Designing a minibinder against a DUF4251 domain-containing protein

The target, a DUF4251 domain-containing protein from Lewinellaceae: MKFLINFLLIALFPFVIKQGDAGVAEDNKVYCNARYDFCIEYPEKYFSAAVEADNGDGITLPTFDGAGRVAVFGSFNVMNWSLEDIYYFNFEAAVRENPEVKTVESHLDGDQGDVTMQVGNETRFFRIWRLKDTYVTMEIDVDKGREVLLEDLKKSVVFHRNS

The starting minibinder, 85 residues long: QLVAFFSYRFDDGGSVSLRLTPIRDDDDPDRIRYTITVEMTDPDGDTETETFTLTVPADVSPPTLALRIFRFFKSAIAEFRERRR

Co-folded model of the target and the binder:
């Protein structure tokens, strides 16, 4: 519904936006991880820091307002699991780790698996991408009631697989 | 109580989903009743829906219930994958 509304507004009312502003609203940083064969792009303006993990597995991006946190990290797919198997394993672990879960929503397709849970005073989200020899997990935690922030972070942190 | 929604998209564009929703029933405080709705959509957009009732003890923890329903959903995926062949 939101996309249809936004699309219609853009189509009906062209914005008077200066072309010389290209790149200012889209100034993204890139983090690449050669061990797990992925990169992400993320908007610097949302995050107060970019904290690379000491073990080299990924990066953590806390938001300026402290209401959200994104973590992206890789794992080895040593058993050559399908995305379905990786998802099932991680879903079961996540559910066991969150005994106060009230809601669970999940979506799985051929390339991506998502889980969203409402647990206590947080909404917790993870997304998994399967690569050939690795898989990558994005975790997003936001304060309860910050679902708009969660959706903004999902869209703003862009995953790229290395070929 | 637990509310859950699971969905799976097959490679051909069809899908299966499961929704778990508590039923309002105050006649037995020692148990909770749920509706399970399983929906399968084929690649052409035709949809089948099946509804089940599940009763569990009221003290079953939400994680335990979620894992049981998840296993049931996995069985639904397998069944619908077989039908689609």
């Amino acid at each position: 519904m939101k996309f249809l509304i936004n699309f219609l507004l853009i189509a009906l009312f062209p914005f008077v936006i200066k072309q010389g502003d290209a790149g200012v609203a889209e100034d993204n940083k890139v983090y690449c991880n050669a061990r797990y064969d992925f990169c992400i792009e993320y908007p610097e303006k949302y995050f107060s820091a970019a904290v690379e993990a000491d073990n080299g597995d990924g990066i953590t991006l806390p938001t300026f307002d402290g209401a959200g946190r994104v973590a992206v990290f890789g794992s080895f797919n040593v058993m050559n699991w399908s995305l379905e198997d990786i998802y099932y394993f991680n879903f079961e672990a996540a559910v066991r780790e969150n005994p106060e879960v009230k809601t669970v929503e999940s979506h799985l397709d051929g390339d991506q698996g998502d889980v969203t849970m409402q647990v206590g005073n947080e909404t917790r989200f993870f997304r998994i991408w399967r690569l050939k020899d690795t898989y990558v997990t994005m975790e997003i935690d936001v304060d309860k009631g910050r679902e708009v922030l969660l959706e903004d972070l999902k869209k703003s942190v862009v995953f790229h697989r290395n070929s | 109580q637990l509310v859950a929604f699971f969905s799976y998209r097959f490679d051909d564009g069809g899908s299966v989903s499961l929704r778990l929703t508590p039923i309002r029933d105050d006649d037995d405080p020692d148990r909770i009743r749920y509706t399970i709705t399983v929906e399968m959509t084929d690649p052409d957009g035709d949809t089948e829906t099946e509804t089940f009732t599940l009763t569990v003890p009221a003290d079953v923890s939400p994680p335990t219930l979620a894992l049981r329903i998840f296993r049931f959903f996995k069985s639904a995926i397998a069944e619908f994958r077989e039908r689609r062949r």

The site comprises a target strand from Lys102 to Asp109, a helix from Glu84 to Arg96, and the loop between them. The binder's first strand pairs with the target strand, and its helix lies against the target helix. Below, residues numbered 84 and above are the target's, and lower ones are the binder's. All structures and binding outcomes here are computed, and none is measured in an assay.

Q: Binder Phe70 packs against target Tyr87, Tyr88, Phe91 and Glu92. What does phenylalanine 70 to leucine do?

A: It brings a large predicted loss, with no reliable pose. Leucine may fit this aromatic patch poorly.

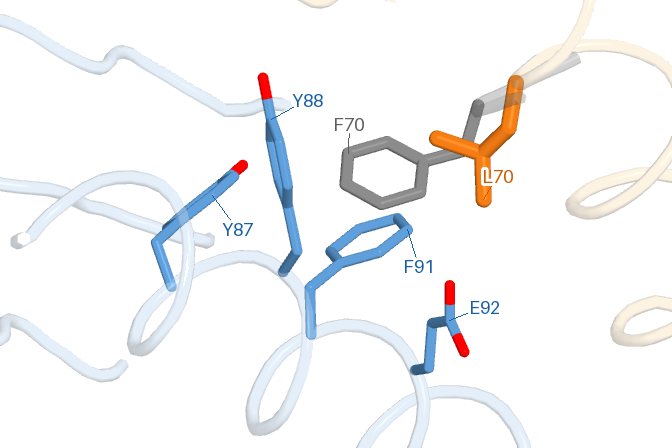
Phenylalanine 70 to leucine, overlaid on the earlier pose near Tyr88 and Phe91, with the old side chain gray, the new orange and target residues blue. Each close-up shows one of several predicted models, with close polar atoms joined by dashes; the text goes by what most predictions agree on, which may be fewer bonds.

Q: Ser7 pairs its backbone with Ser106 and Leu108 and hydrogen-bonds to His107. How does serine 7 to leucine fare?

A: Predicted affinity is far lower, and the complex is uncertain. Leucine has no hydroxyl to offer His107 and may crowd the paired strands.

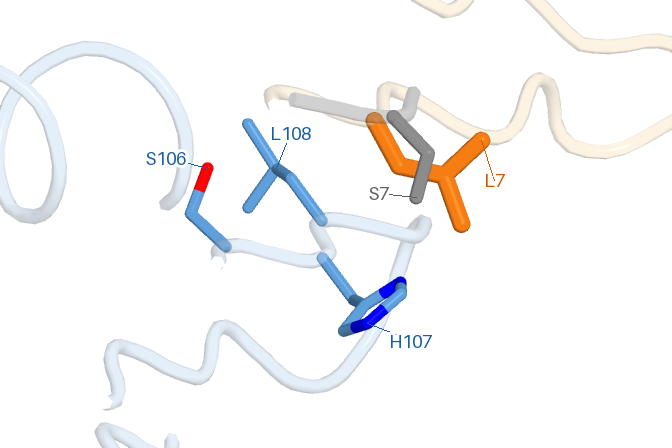
Serine 7 to leucine, overlaid on the earlier pose beside His107.

Q: Phe6 touches Phe91 and Ser106, Tyr8 touches Glu84 and Leu108, Phe70 meets the aromatic patch, and Lys74 touches Tyr88. What follows from phenylalanine 6 to leucine, tyrosine 8 to histidine, phenylalanine 70 to isoleucine and lysine 74 to arginine?

A: A large predicted loss follows, without a dependable pose. No single substitution can be blamed.

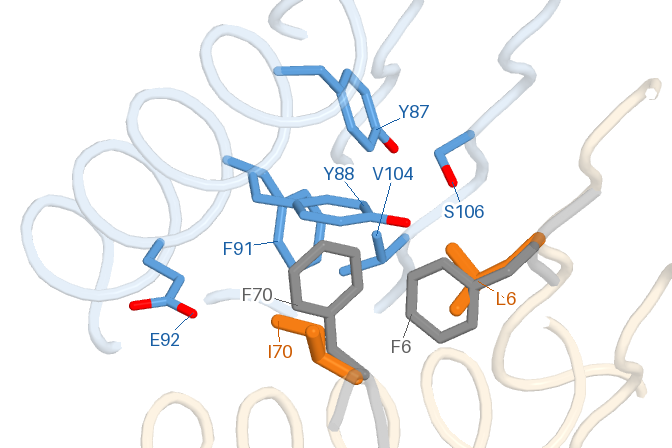
Phenylalanine 70 to isoleucine and phenylalanine 6 to leucine, overlaid on the earlier pose near Tyr88 and Phe91.

Q: Val3 makes backbone hydrogen bonds with Lys102 and Val104. What about valine 3 to glutamate?

A: This is a predicted gain, and the variant becomes the best design so far. The backbone bonds persist, while binder Arg71 moves away from the like-charged Arg96 and hydrogen-bonds to Tyr88. A negative charge near Lys102 may help, though no salt bridge appears.

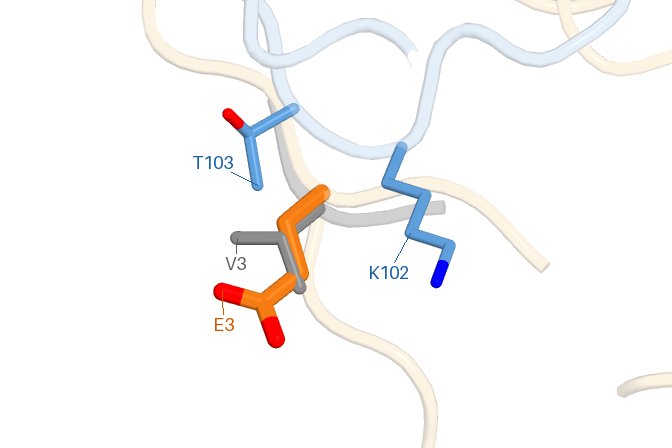
Valine 3 to glutamate beside Lys102 and Thr103.

Q: With Glu3 in place, Phe5 packs against Glu105 and His107, Tyr8 hydrogen-bonds to Glu84, Pro62 touches Val101, and Phe70 meets the aromatic patch. What comes of phenylalanine 5 to lysine, tyrosine 8 to valine, proline 62 to asparagine and phenylalanine 70 to leucine?

A: Predicted affinity falls steeply, and no trustworthy pose emerges. Removing three rings together may strip away too much packing.

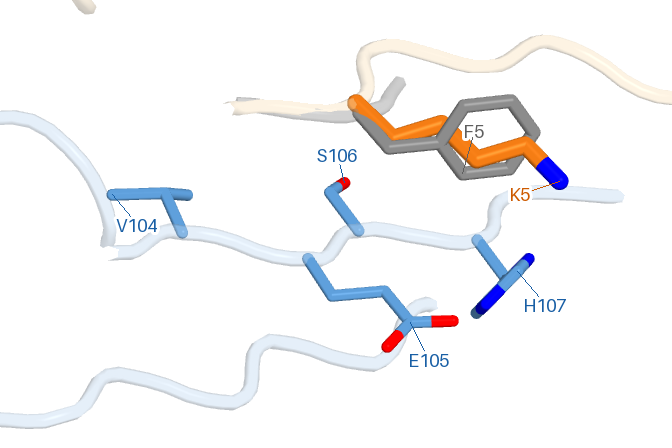
Phenylalanine 5 to lysine, overlaid on the earlier pose near Glu105 and His107.

Q: Phe70 rests on Tyr87, Tyr88 and Phe91. What does phenylalanine 70 to isoleucine do alone?

A: Predicted affinity is essentially unchanged, and Phe70 stays. Isoleucine keeps Tyr88 and Phe91 but gives up Tyr87, so a ring seems dispensable here. The contacts do not explain why leucine fares so differently in the starting design.

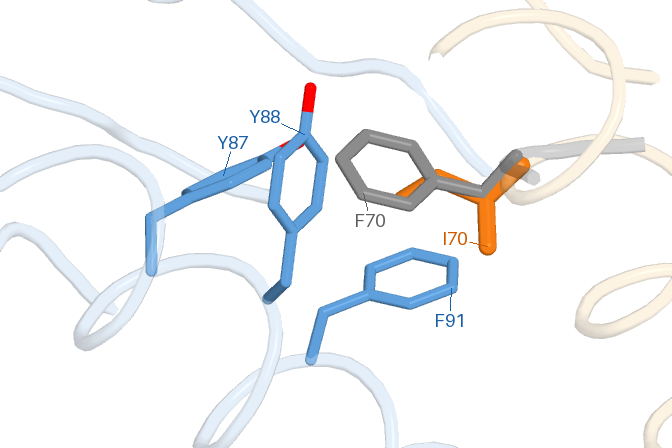
Phenylalanine 70 to isoleucine beside Tyr87, Tyr88 and Phe91.

Q: Glu3 and Phe5 pair with the target strand, Phe6 touches Phe91, Val104 and Ser106, and Arg81 forms a salt bridge with Glu84. What happens with glutamate 3 to aspartate, phenylalanine 5 to histidine, phenylalanine 6 to leucine and arginine 81 to asparagine?

A: The predicted loss is large, and the binder's placement is uncertain. Weaker strand packing and the missing positive charge could both contribute.

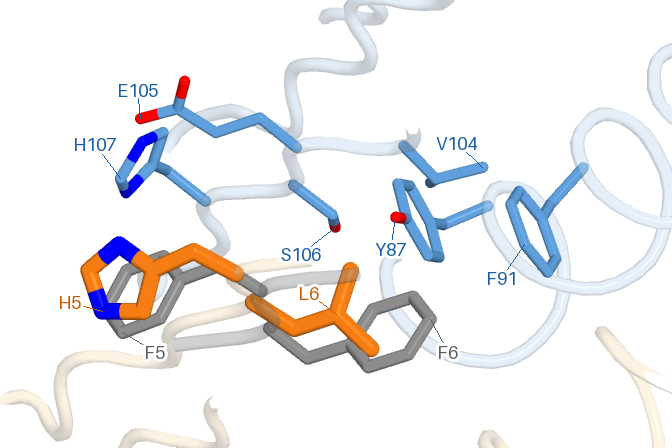
Phenylalanine 6 to leucine and phenylalanine 5 to histidine, overlaid on the earlier pose near Phe91 and His107.

Q: Phe5 lies against Glu105 and His107. What is the effect of phenylalanine 5 to lysine by itself?

A: Predicted affinity is much lower. Lysine keeps the backbone pairing and forms a salt bridge with Glu105, but loses His107. The ring's packing seems worth more than the new charge pair.

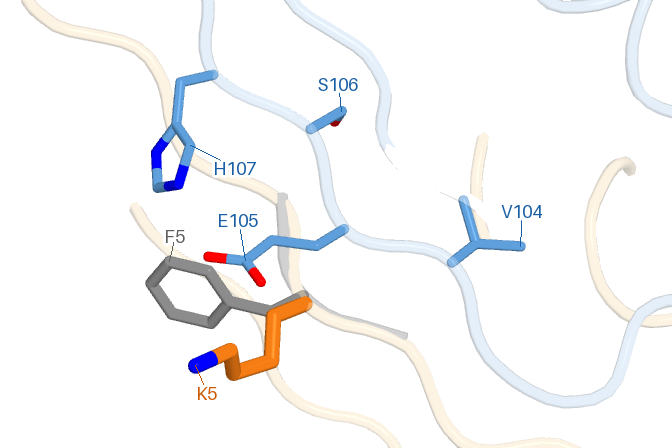
Phenylalanine 5 to lysine beside Glu105 and His107.

Q: Tyr8 hydrogen-bonds to Glu84 and packs against it and Leu108. How does tyrosine 8 to asparagine turn out?

A: It gives a large predicted loss. Asparagine hydrogen-bonds to Ser106 and the Leu108 backbone, but the binder shifts, breaking backbone bonds at Glu3 and Phe5. A ring here may help keep the strands in register.

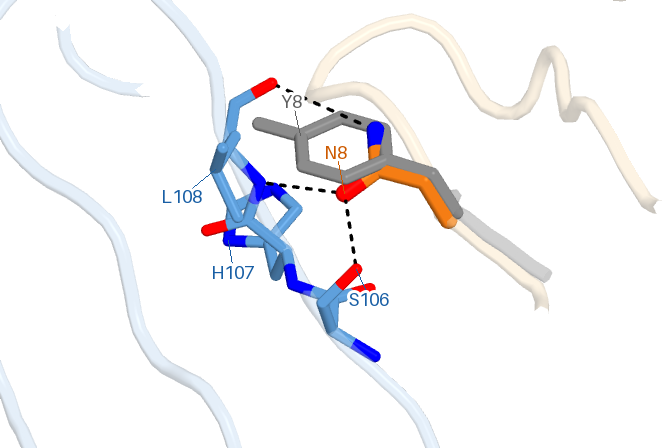
Tyrosine 8 to asparagine near Ser106 and Leu108, with the old binder overlaid on the new pose.

Q: Arg81 forms a salt bridge with Glu84. What about arginine 81 to tryptophan?

A: Predicted affinity drops sharply. Tryptophan finds no lasting partner, the pose moves, and binder Phe6 leaves Phe91 and Val104. The salt bridge probably anchors this end of the helix.

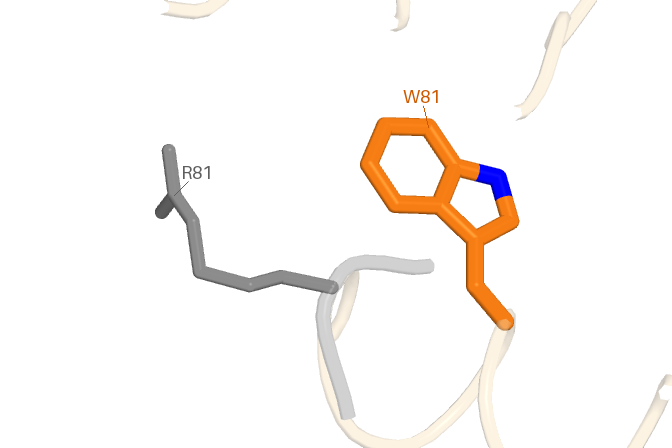
Arginine 81 to tryptophan, with the old binder overlaid on the new pose and no target residue close enough to draw.

Q: Gln1 grazes Val101 and Lys102, Glu3 pairs with the target strand, Pro63 touches Val95, Pro99 and Val101, and Phe70 meets the aromatic patch. What results from glutamine 1 to glutamate, glutamate 3 to proline, proline 63 to alanine and phenylalanine 70 to methionine?

A: A large predicted loss results. The pose shifts, with Ala63 touching only Pro99 and Met70 meeting Phe91 and Glu92. Pro3 lacks the amide hydrogen needed for strand pairing, making it a plausible but unproven cause.

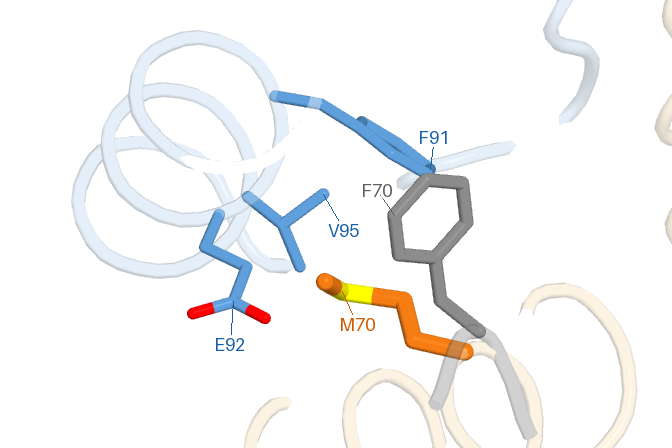
Phenylalanine 70 to methionine near Phe91, Glu92 and Val95, with the old binder overlaid on the new pose.

Q: Leu67 packs against Tyr88, Phe91, Glu92 and Val95. What does leucine 67 to phenylalanine bring?

A: Predicted affinity is far lower. The ring only brushes Tyr88, and binder Pro63 and Phe70 lose contacts too. It is probably too bulky to sit between the helices.

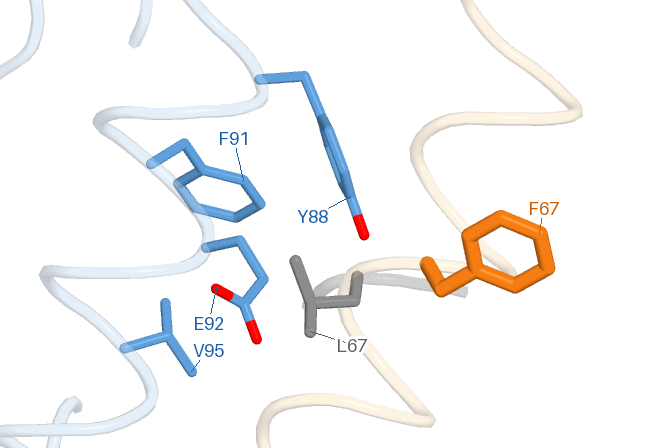
Leucine 67 to phenylalanine near Tyr88, Phe91, Glu92 and Val95.

Q: Glu3 bonds through its backbone to Lys102 and Val104. How does glutamate 3 to asparagine compare?

A: It is a predicted loss. The backbone bonds remain, so contacts do not explain it, though it fits a benefit from negative charge near Lys102.

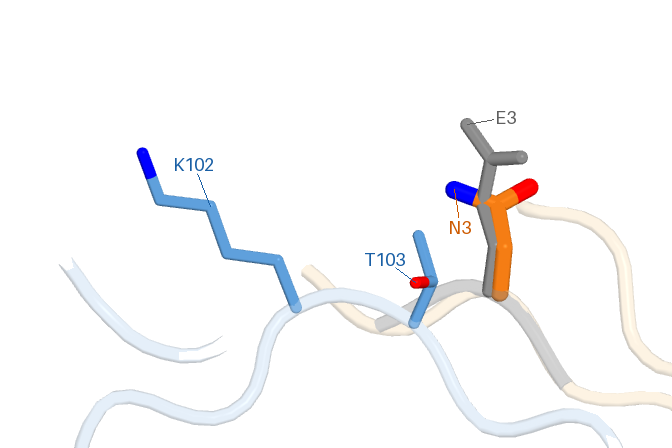
Glutamate 3 to asparagine beside Lys102 and Thr103.

Q: Tyr8 reaches both Glu84 and Leu108. What happens with tyrosine 8 to alanine?

A: The predicted loss is large. Alanine loses Glu84 and hardly reaches Leu108, suggesting that this position needs bulk.

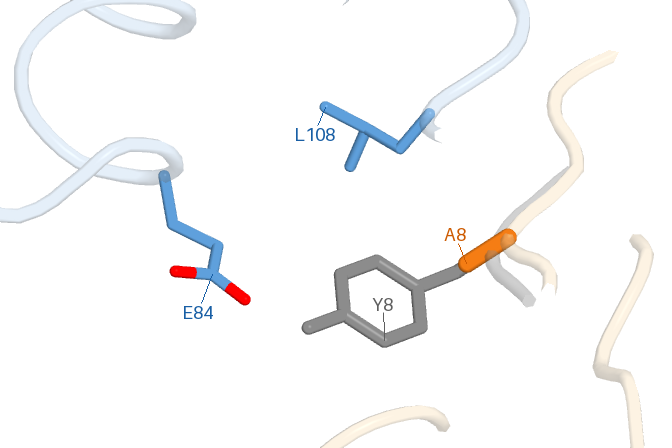
Tyrosine 8 to alanine near Glu84 and Leu108.

Q: Leu2 touches Val101, Phe5 touches Glu105 and His107, Leu67 sits against the target helix, and Arg81 pairs with Glu84. What follows from leucine 2 to methionine, phenylalanine 5 to arginine, leucine 67 to proline and arginine 81 to glutamate?

A: Predicted affinity is much lower, with no credible pose. Proline may disrupt the binder's helix and Glu81 may repel Glu84, but the effects cannot be separated.

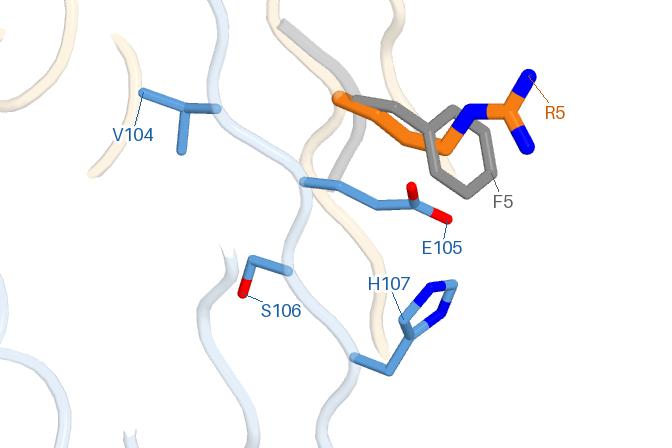
Phenylalanine 5 to arginine, overlaid on the earlier pose near Glu105 and His107.

Q: Tyr8 meets Glu84 and Leu108, Pro62 touches Val101, Pro63 touches Val95, Pro99 and Val101, and Arg71 hydrogen-bonds to Tyr88. What comes of tyrosine 8 to histidine, proline 62 to asparagine, proline 63 to glycine and arginine 71 to leucine?

A: The result is a predicted gain, making this the best design so far. Asn62 and Gly63 form backbone hydrogen bonds with Pro99, and Asn62 also bonds to the Val101 backbone. His8 keeps Leu108, and Leu71 packs against Tyr88. Replacing the prolines supplies amide hydrogens for the target loop, a likely benefit, although the credit belongs to the set.

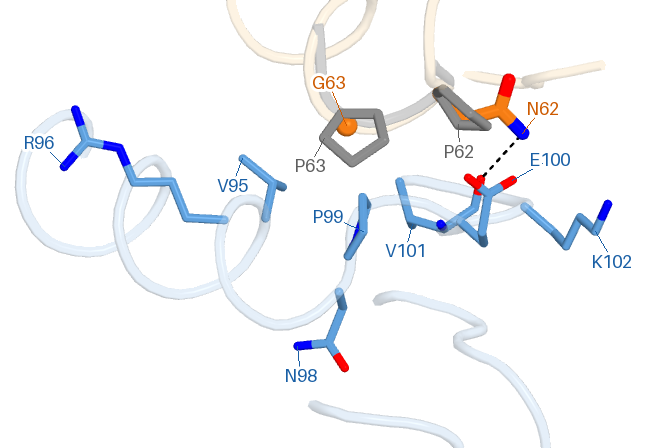
Proline 63 to glycine and proline 62 to asparagine beside Pro99 and Val101.

Q: In this new setting, Phe70 still lies on Tyr87, Tyr88 and Phe91. What does phenylalanine 70 to isoleucine do here?

A: Predicted affinity is higher, and the substitution is kept. Ile70 packs against Phe91, Glu92 and Val95, while binder His8 gains contact with Glu84 and a hydrogen bond to Tyr88. The smaller side chain may let His8 and Tyr88 meet. A substitution that made no difference earlier can help once its neighbors change.

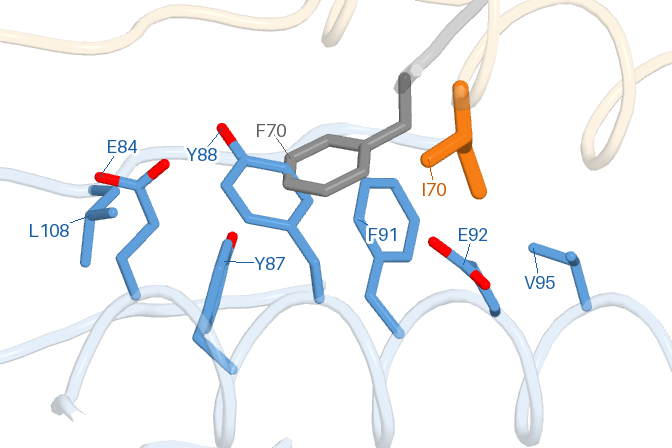
Phenylalanine 70 to isoleucine near Tyr88, Phe91, Glu92 and Val95.

This variant is the best overall, a large predicted gain over the start, with a confidently modelled interface. It carries Glu3, His8, Asn62, Gly63, Ile70 and Leu71.

The final sequence: QLEAFFSHRFDDGGSVSLRLTPIRDDDDPDRIRYTITVEMTDPDGDTETETFTLTVPADVSNGTLALRIILFFKSAIAEFRERRR

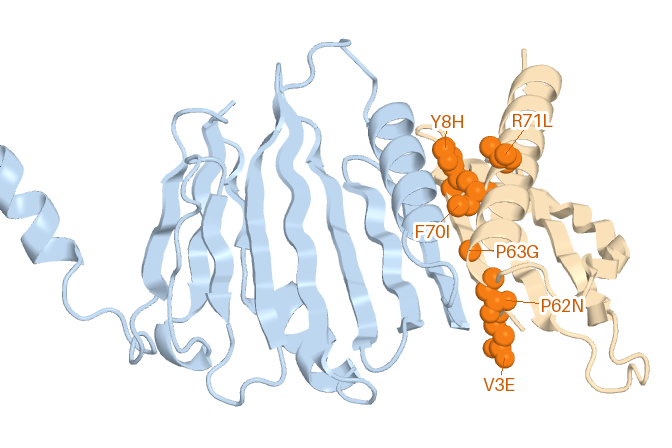
The final complex, with the target pale blue, the binder pale orange and side chains that differ from the start as orange spheres.

The predictions favor a binder strand paired in register with target Lys102 to Leu108. Along it, they favor glutamate at 3, phenylalanine at 5 against His107, small polar serine at 7, and a tyrosine or histidine ring at 8 near Glu84 and Leu108. Phe6 packs against Phe91, though it is never changed alone.

On the binder's helix, they favor leucine at 67, isoleucine at 70 when paired with the other retained substitutions, and arginine at 81 for Glu84. Asparagine and glycine at 62 and 63, whose backbones bond to Pro99, are favored as part of a set. The predictions disfavor trading the rings at 5 and 8 for lysine or small side chains, adding bulk at 7 or 67, and giving up the salt bridge at 81. Proline within the paired strand or at 67 is also probably best avoided.